# Nanobody replacements against a DUF2262 domain protein

The target is a DUF2262 domain-containing protein from Bacillota, possibly just one domain of it. The binder is a 112-residue nanobody, with numbering running sequentially along each chain.

Target sequence: MKKEELLTLWKGKNWENSIGGIYFVSHKFESELHFNFTGYTEEDISSIPYCFMEKLANEINVLDQKAHQIVKDKCSHASTETLDLTDVPLDHNNCNAAVASGYQVGNAPDNQFSFYAKDDNVSKLKLTNVIFDISGCYNVFSLGYYVGEFPAGELYFLVKFDDDFQPDSELIYEIY

Starting nanobody: EVQLVESGGGLVQAGGSLRLSCVASGITLEDSMVAWYRQPPGNERDWVATIVFNLEFYADSVKGRFTVSRDNAKNTLYLQMNSLEPEDTATYYCWDNDSGIWGQGTLVTVSS

Here is the predicted structure of the unmutated complex.
Amino acid sequence: MKKEELLTLWKGKNWENSIGGIYFVSHKFESELHFNFTGYTEEDISSIPYCFMEKLANEINVLDQKAHQIVKDKCSHASTETLDLTDVPLDHNNCNAAVASGYQVGNAPDNQFSFYAKDDNVSKLKLTNVIFDISGCYNVFSLGYYVGEFPAGELYFLVKFDDDFQPDSELIYEIY
Amino acid sequence: EVQLVESGGGLVQAGGSLRLSCVASGITLEDSMVAWYRQPPGNERDWVATIVFNLEFYADSVKGRFTVSRDNAKNTLYLQMNSLEPEDTATYYCWDNDSGIWGQGTLVTVSS
């Protein structure tokens, strides 16, 4: 898929091509949607089929609803039990890595924390990112939802999707 | 206008317990990311605990001793503090993520 096609499809602006990957902001929707092609080169982008990205653009609202259901289910089924997964590393370079729901991540001494999940009120949570990681392949992507700012950085909830556009049942969170 | 009003601070002996309250107006706590911070005398403000949706987050220094909770009917955030130590002496602040508004604080003094 060519850069111009991708930007046209998503009304994309602010294209950045760096060692860390390719980034742009979509203005297709009322709120800004940030595209993160982490670790991708333009050659890697060119290998993505147009029909895949077109399907994603046509179905993004349905995928957002599926992702909200995953967040809602994990938040609603979480009990008062403490889940402390601060010693379980996130593997950003492995597209097969699974991350257990209800865990937290911190990579600095003051940033380690644990959390409990209760009943869900996630209707206010907005889709902010579409994330492709080169270690995860182009047909595996995540929808990202900004939660808020912590001392360690900004917390995002991620819901990973497969190439059939089915969500993983595990909720992932990252601090950037 | 968002307002956060803390209460429940006071003097307590080491090993004791206190419950802090933060009454909110101008926001609905059920829909908000809200947190407790504390500022020890002569030190910077430190994060203590956060509640967002049904998720509760704790700094390592208070894990297992402090519990953040929310009463949606009263629009009130709580911090239950157990097994208090002199190092917990601080002014405790309630904070709302979306508005960036702080409460005025409530002083907790833990004597040895």

The nanobody's CDR2 lies along the target strand running from Gln112 to Ala117, making backbone hydrogen bonds to target Ser114, Tyr116 and the adjoining Lys118. Binder Leu55 and Phe57 meet hydrophobic side chains, while Met33, Trp47 and Thr50 gather around target Phe150. All structures and outcomes here are computed, and none has been measured.

## Asn54→Val + Leu55→Phe

In CDR2, Asn54 touches target Ala117 and Asp119 and hydrogen bonds to the backbones of Lys118 and Asp119. Leu55 rests against target Cys75, Phe115, Ala117 and Phe157.

The modelled interface deteriorates, so the starting design stays. The variant has no reliable placement, and either the lost polar side chain or the added bulk could be responsible.

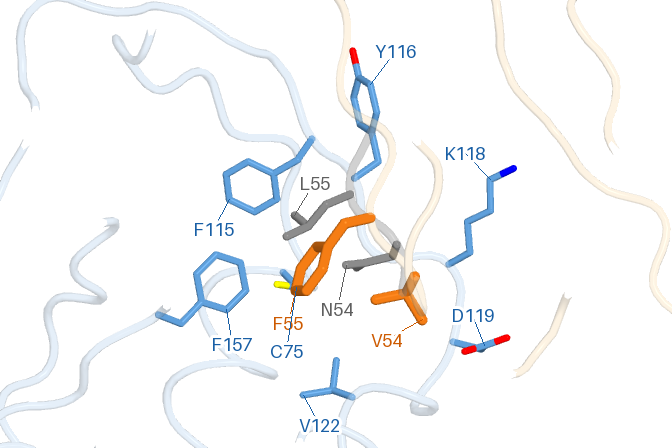
Asn54→Val + Leu55→Phe near target Phe115, Lys118 and Asp119, with old side chains gray, new ones orange and target residues blue. These views use one predicted model apiece and draw its polar contacts as dashes; the discussion ignores those that don't recur across predictions.

## Phe57→Asp

The ring of Phe57, also in CDR2, sits among target Phe113, Phe115, Phe150 and Leu155.

This variant is predicted to bind much more weakly and is dropped. Its position on the target becomes uncertain, probably because a small, charged side chain cannot fill this oily pocket and is costly to strip of water.

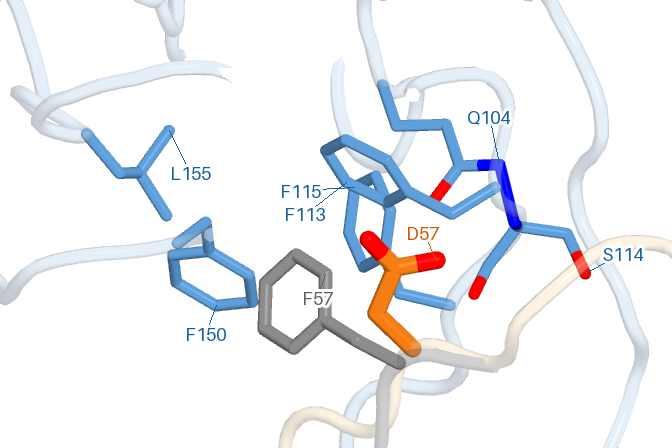
Phe57→Asp laid onto the earlier pose, near target Phe113, Phe115, Phe150 and Leu155.

## Asn54→Glu + Tyr58→Phe

Asn54 lies beside target Ala117, Lys118 and Asp119. Tyr58, further along CDR2, pairs its backbone with target Ser114 and leans on Tyr116.

The modelled interface improves, making this the best design so far. Glu54 keeps the backbone bond to Lys118 and now touches target Asn121 instead of Ala117 and Asp119. Phe58 keeps the Ser114 bond but loses the Tyr116 contact. These shifts offer no obvious explanation, and the pair cannot show which replacement helps.

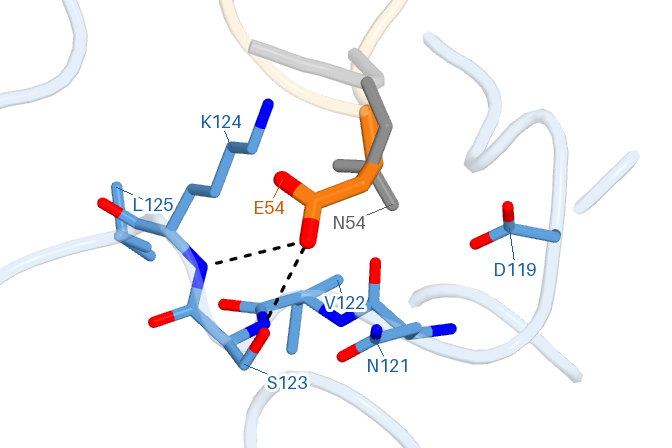
Asn54→Glu, with the old binder laid onto the new pose, near target Asp119 and Asn121.

## Asn97→Glu

In the current model, Asn97 of CDR3 only grazes target Tyr146 and Glu149.

With glutamate there, the nanobody is predicted to bind more tightly, and the replacement is kept. Glu97 lies against both residues and hydrogen bonds to Tyr146 and the Glu149 backbone. Binder Trp95 also comes into contact with Glu149. The longer reach seems to gain enough to outweigh having two negative charges close together.

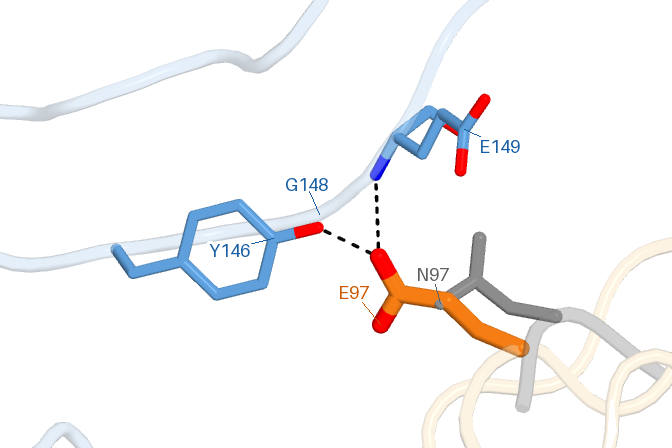
Asn97→Glu beside target Tyr146, Gly148 and Glu149.

## Phe53→Tyr + Phe57→Asp

Phe53 in CDR2 rests on target Lys124 and Leu125. Phe57 occupies its hydrophobic pocket, now touching target Val147 as well.

The modelled interface deteriorates sharply, leaving no dependable pose, and neither replacement is kept. Asp57 did similar damage alone, so it is the likely cause.

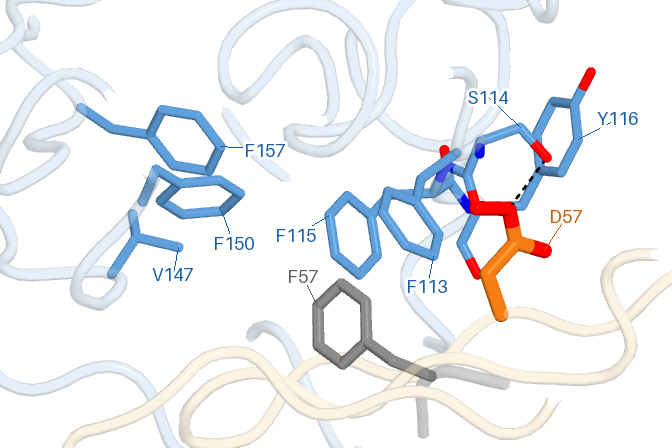
Phe57→Asp near target Phe113, Phe115, Val147 and Phe150.

## Phe57→Leu + Phe58→Thr

Phe57 contacts target Phe113, Phe115, Val147, Phe150 and Leu155, while Phe58 just brushes Phe113 and Ser114 in this model.

Predicted binding is far weaker, and the pair is discarded. No convincing complex forms in the model. Leucine preserves the hydrophobic character but may fill the pocket less well than a flat ring, though Thr58 could share the blame.

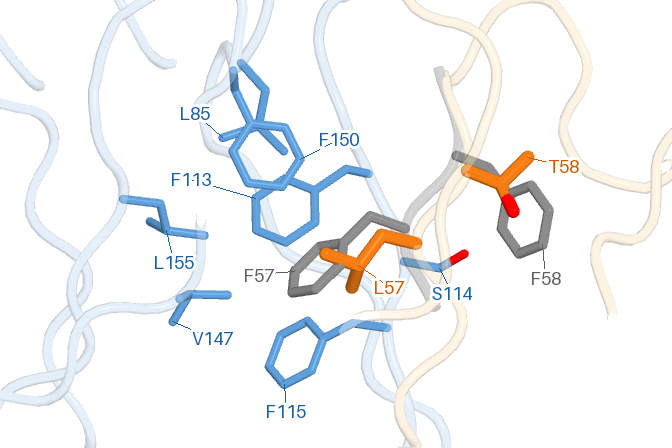
Phe57→Leu + Phe58→Thr laid onto the earlier pose, near target Phe113, Ser114, Phe115 and Phe150.

## Val34→Leu + Glu56→Phe

Val34 in CDR1 has no consistent contact with the target. Glu56 in CDR2 lies against target Tyr116 and Lys118, with a hydrogen bond to the former and a salt bridge to the latter.

The variant is predicted to bind more tightly and becomes the best design so far. Phe56 gives up the salt bridge but lies against both residues and bonds to Tyr116 through the backbone. Elsewhere, binder Tyr37 reaches target Pro151, binder Asp60 meets target Gln112, and binder Lys63 hydrogen bonds to target Thr80. Binder Glu54 also no longer sits close to the like charge of target Asp119.

A ring may suit the surface formed by Tyr116 and the hydrocarbon stem of Lys118. Leu34 stays off the target, but an indirect contribution remains possible.

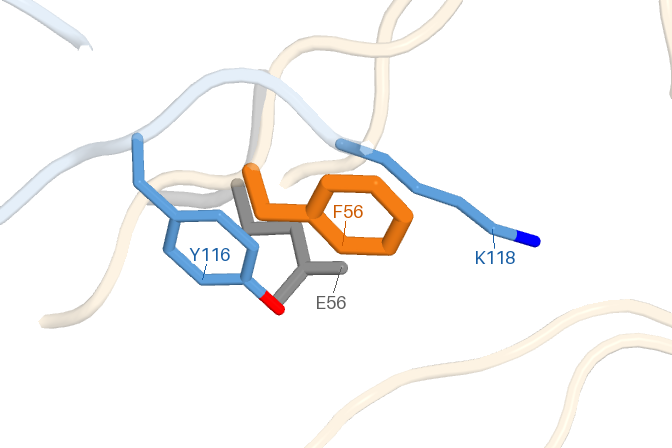
Glu56→Phe beside target Tyr116 and Lys118.

## Glu54→Asn

This restores the starting residue at position 54, where glutamate makes a backbone bond to target Lys118 and touches Asn121.

The modelled interface deteriorates, so Glu54 stays. Asn54 makes the same contacts, although the distant bond between binder Lys63 and target Thr80 disappears. Glutamate is favored here for reasons the local contacts do not reveal.

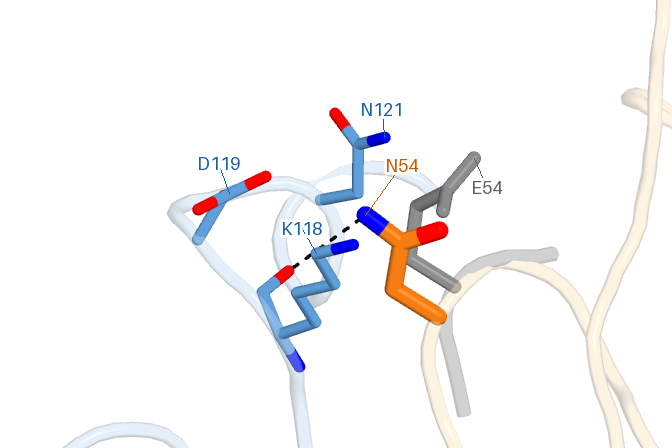
Glu54→Asn near target Lys118, Asp119 and Asn121.

## Glu54→Asn + Phe58→Tyr

Both positions return to their starting residues. Glu54 contacts target Lys118 and Asn121, while Phe58 has its backbone bond to Ser114 and now leans on Tyr116.

Binding is predicted to weaken, and the variant is set aside. The nanobody shifts, leaving Asn54 only skimming the target, while Tyr58 retains just the Ser114 bond. Binder Tyr37, Phe57 and Lys63 lose touch with target Pro151, Phe157 and Thr80, respectively. Since Asn54 is unfavorable alone, the hydroxyl at 58 is not necessarily at fault.

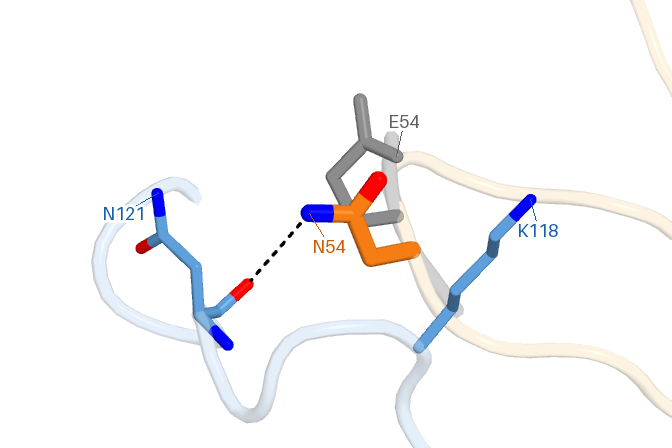
Glu54→Asn beside target Lys118 and Asn121.

## Phe56→His + Phe57→Asn

Phe56 covers target Tyr116 and Lys118. Phe57 fills the pocket lined by target Phe113, Phe115, Val147, Phe150, Leu155 and Phe157.

The modelled interface deteriorates severely, and both phenylalanines stay. The variant cannot be placed with any certainty. A small polar group at 57 probably leaves the pocket unfilled, as with aspartate, while the effect of His56 cannot be separated out.

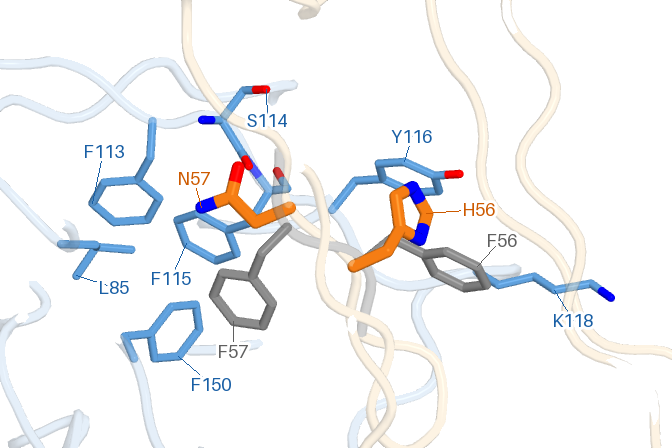
Phe56→His + Phe57→Asn laid onto the earlier pose, near target Phe115, Tyr116, Lys118 and Phe150.

## Leu55→Phe + Ala59→Ile

Leu55 now nestles against target Ala117 and Leu125. Ala59, at the end of CDR2, makes only glancing contact with target Gln112.

The pair is predicted to bind more weakly and is not carried forward. Phe55 adds contacts with target Val71, Cys75, Val122 and Phe157, and Ile59 reaches target Thr86, but binder Trp47 loses target Phe113. The extra bulk may disturb the seating of the nanobody, so touching more residues need not mean a better fit.

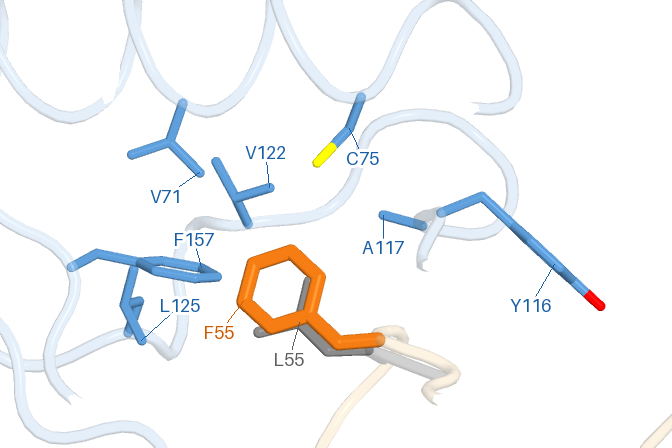
Leu55→Phe among target Val71, Cys75, Ala117, Val122, Leu125 and Phe157.

## Leu55→Tyr + Phe56→Tyr

Leu55 touches target Ala117 and Leu125, and its neighbor Phe56 lies over target Tyr116 and Lys118.

Predicted binding falls steeply, and the best design so far is unchanged. No trustworthy pose emerges. Tyr55 may bring too much bulk and an unsatisfied hydroxyl into a hydrophobic site, although Tyr56 could also contribute.

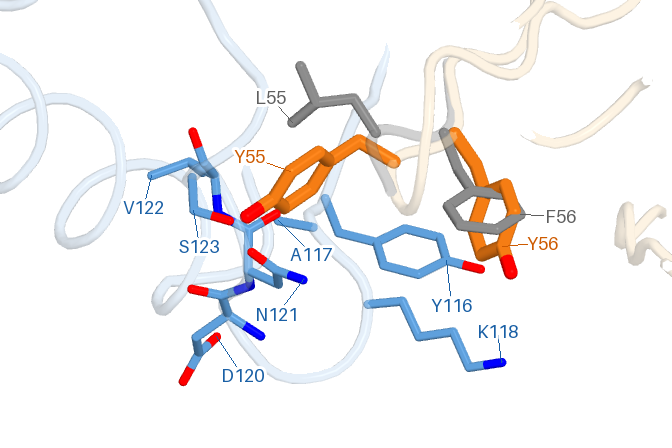
Leu55→Tyr + Phe56→Tyr laid onto the earlier pose, near target Tyr116, Ala117, Lys118 and Val122.

## Phe53→Tyr + Phe56→Trp

Phe53 leans on target Lys124 and Leu125, while Phe56 contacts Tyr116 and Lys118.

The modelled interface deteriorates, so neither replacement is adopted. Both new rings keep the old contacts, and Trp56 adds target Ala117. However, binder Tyr37 loses target Pro151 and binder Trp47 loses target Phe113. The larger ring at 56 may nudge the framework away.

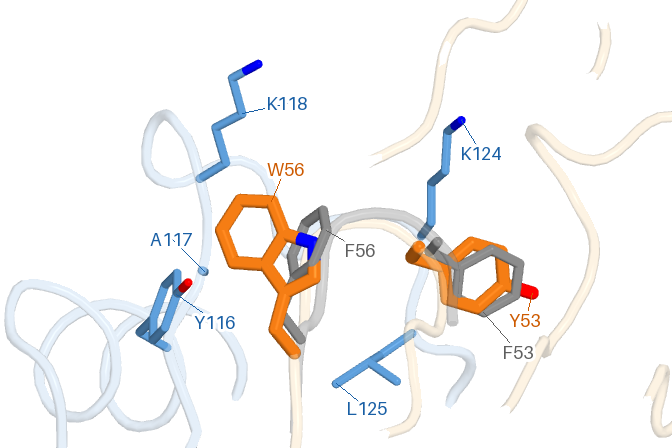
Phe53→Tyr + Phe56→Trp near target Tyr116, Ala117, Lys118, Lys124 and Leu125.

## Met33→Leu + Phe53→Tyr

Met33 in CDR1 now lies against target Tyr146 and Val147, and Phe53 against Lys124 and Leu125.

Predicted binding is about the same, so the best design so far stands. Leu33 touches target Gly148 instead, and Tyr53 keeps the contacts of phenylalanine. Both sites appear to tolerate these conservative changes.

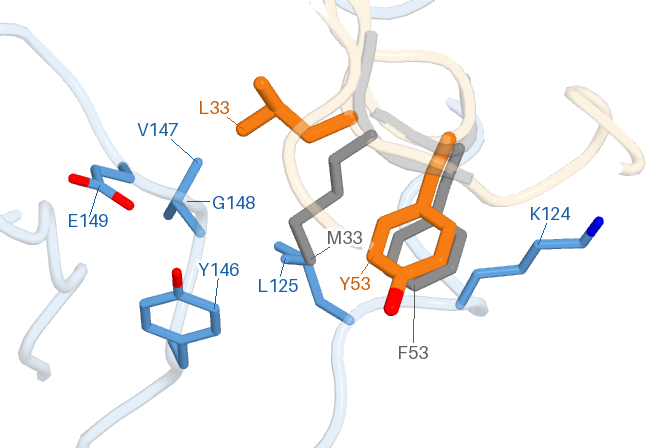
Met33→Leu + Phe53→Tyr near target Lys124, Leu125, Tyr146, Val147 and Gly148.

## Phe57→Met

Phe57 sits in the pocket bounded by target Phe113, Phe115, Val147, Phe150, Leu155 and Phe157.

With methionine, the nanobody is predicted to bind far more weakly and has no well-defined pose, so Phe57 stays. Hydrophobicity alone is apparently insufficient. The target's clustered phenylalanines probably favor a rigid aromatic partner over a flexible chain.

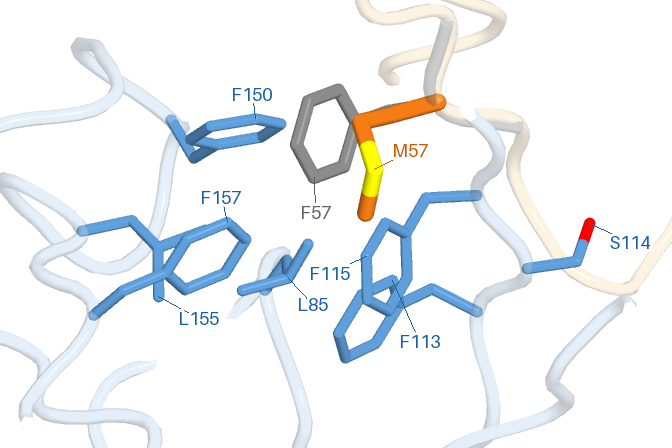
Phe57→Met laid onto the earlier pose, near target Phe113, Phe115, Phe150, Leu155 and Phe157.

## Phe53→Tyr

This adds only a hydroxyl to the ring resting on target Lys124 and Leu125.

The modelled interface is essentially unchanged, and Phe53 is retained. Tyr53 keeps Lys124 but loses Leu125. Its neutrality alone suggests that Asp57 and Trp56 caused the losses when each was paired with it.

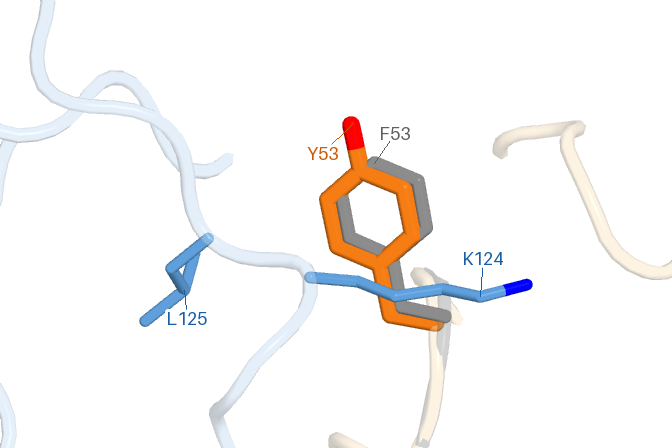
Phe53→Tyr beside target Lys124 and Leu125.

## The resulting design

The best design overall carries Val34→Leu + Asn54→Glu + Glu56→Phe + Tyr58→Phe + Asn97→Glu. It has a confidently modelled interface and is predicted to bind much more tightly than the starting nanobody.

Final nanobody: EVQLVESGGGLVQAGGSLRLSCVASGITLEDSMLAWYRQPPGNERDWVATIVFELFFFADSVKGRFTVSRDNAKNTLYLQMNSLEPEDTATYYCWDEDSGIWGQGTLVTVSS

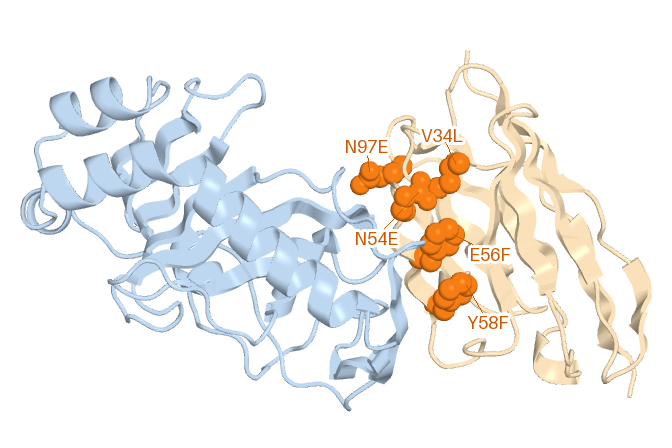
The whole final complex, with the target pale blue, the binder pale orange and side chains that differ from the start as orange spheres.

## What this target wants from a binder

The predictions favor a CDR2 that pairs with the target backbone at Ser114, Tyr116 and Lys118 and places Phe57 in the pocket around target Phe113, Phe115 and Phe150. Every variant lacking that ring fares far worse, whether the substitute is charged, polar or aliphatic.

Nearby, the models prefer glutamate to asparagine at binder position 54 and favor Leu55 alongside Phe56, which covers target Tyr116 and Lys118. Rings at 55 and tryptophan at 56 look best avoided, though they were only tested in pairs. Position 53 accepts phenylalanine or tyrosine, and 33 appears to accept methionine or leucine. The separate value of Leu34 and Phe58 is unresolved.

Beyond CDR2, the predictions favor Glu97 hydrogen bonding to target Tyr146 and the Glu149 backbone. The final model also has binder Glu30 and Asp31 forming salt bridges with target Lys124, though neither was varied. Finally, the models favor preserving the framework contacts of binder Tyr37, Trp47 and Lys63 with target Pro151, Phe113 and Thr80, respectively, since losing them repeatedly accompanies weaker predicted binding.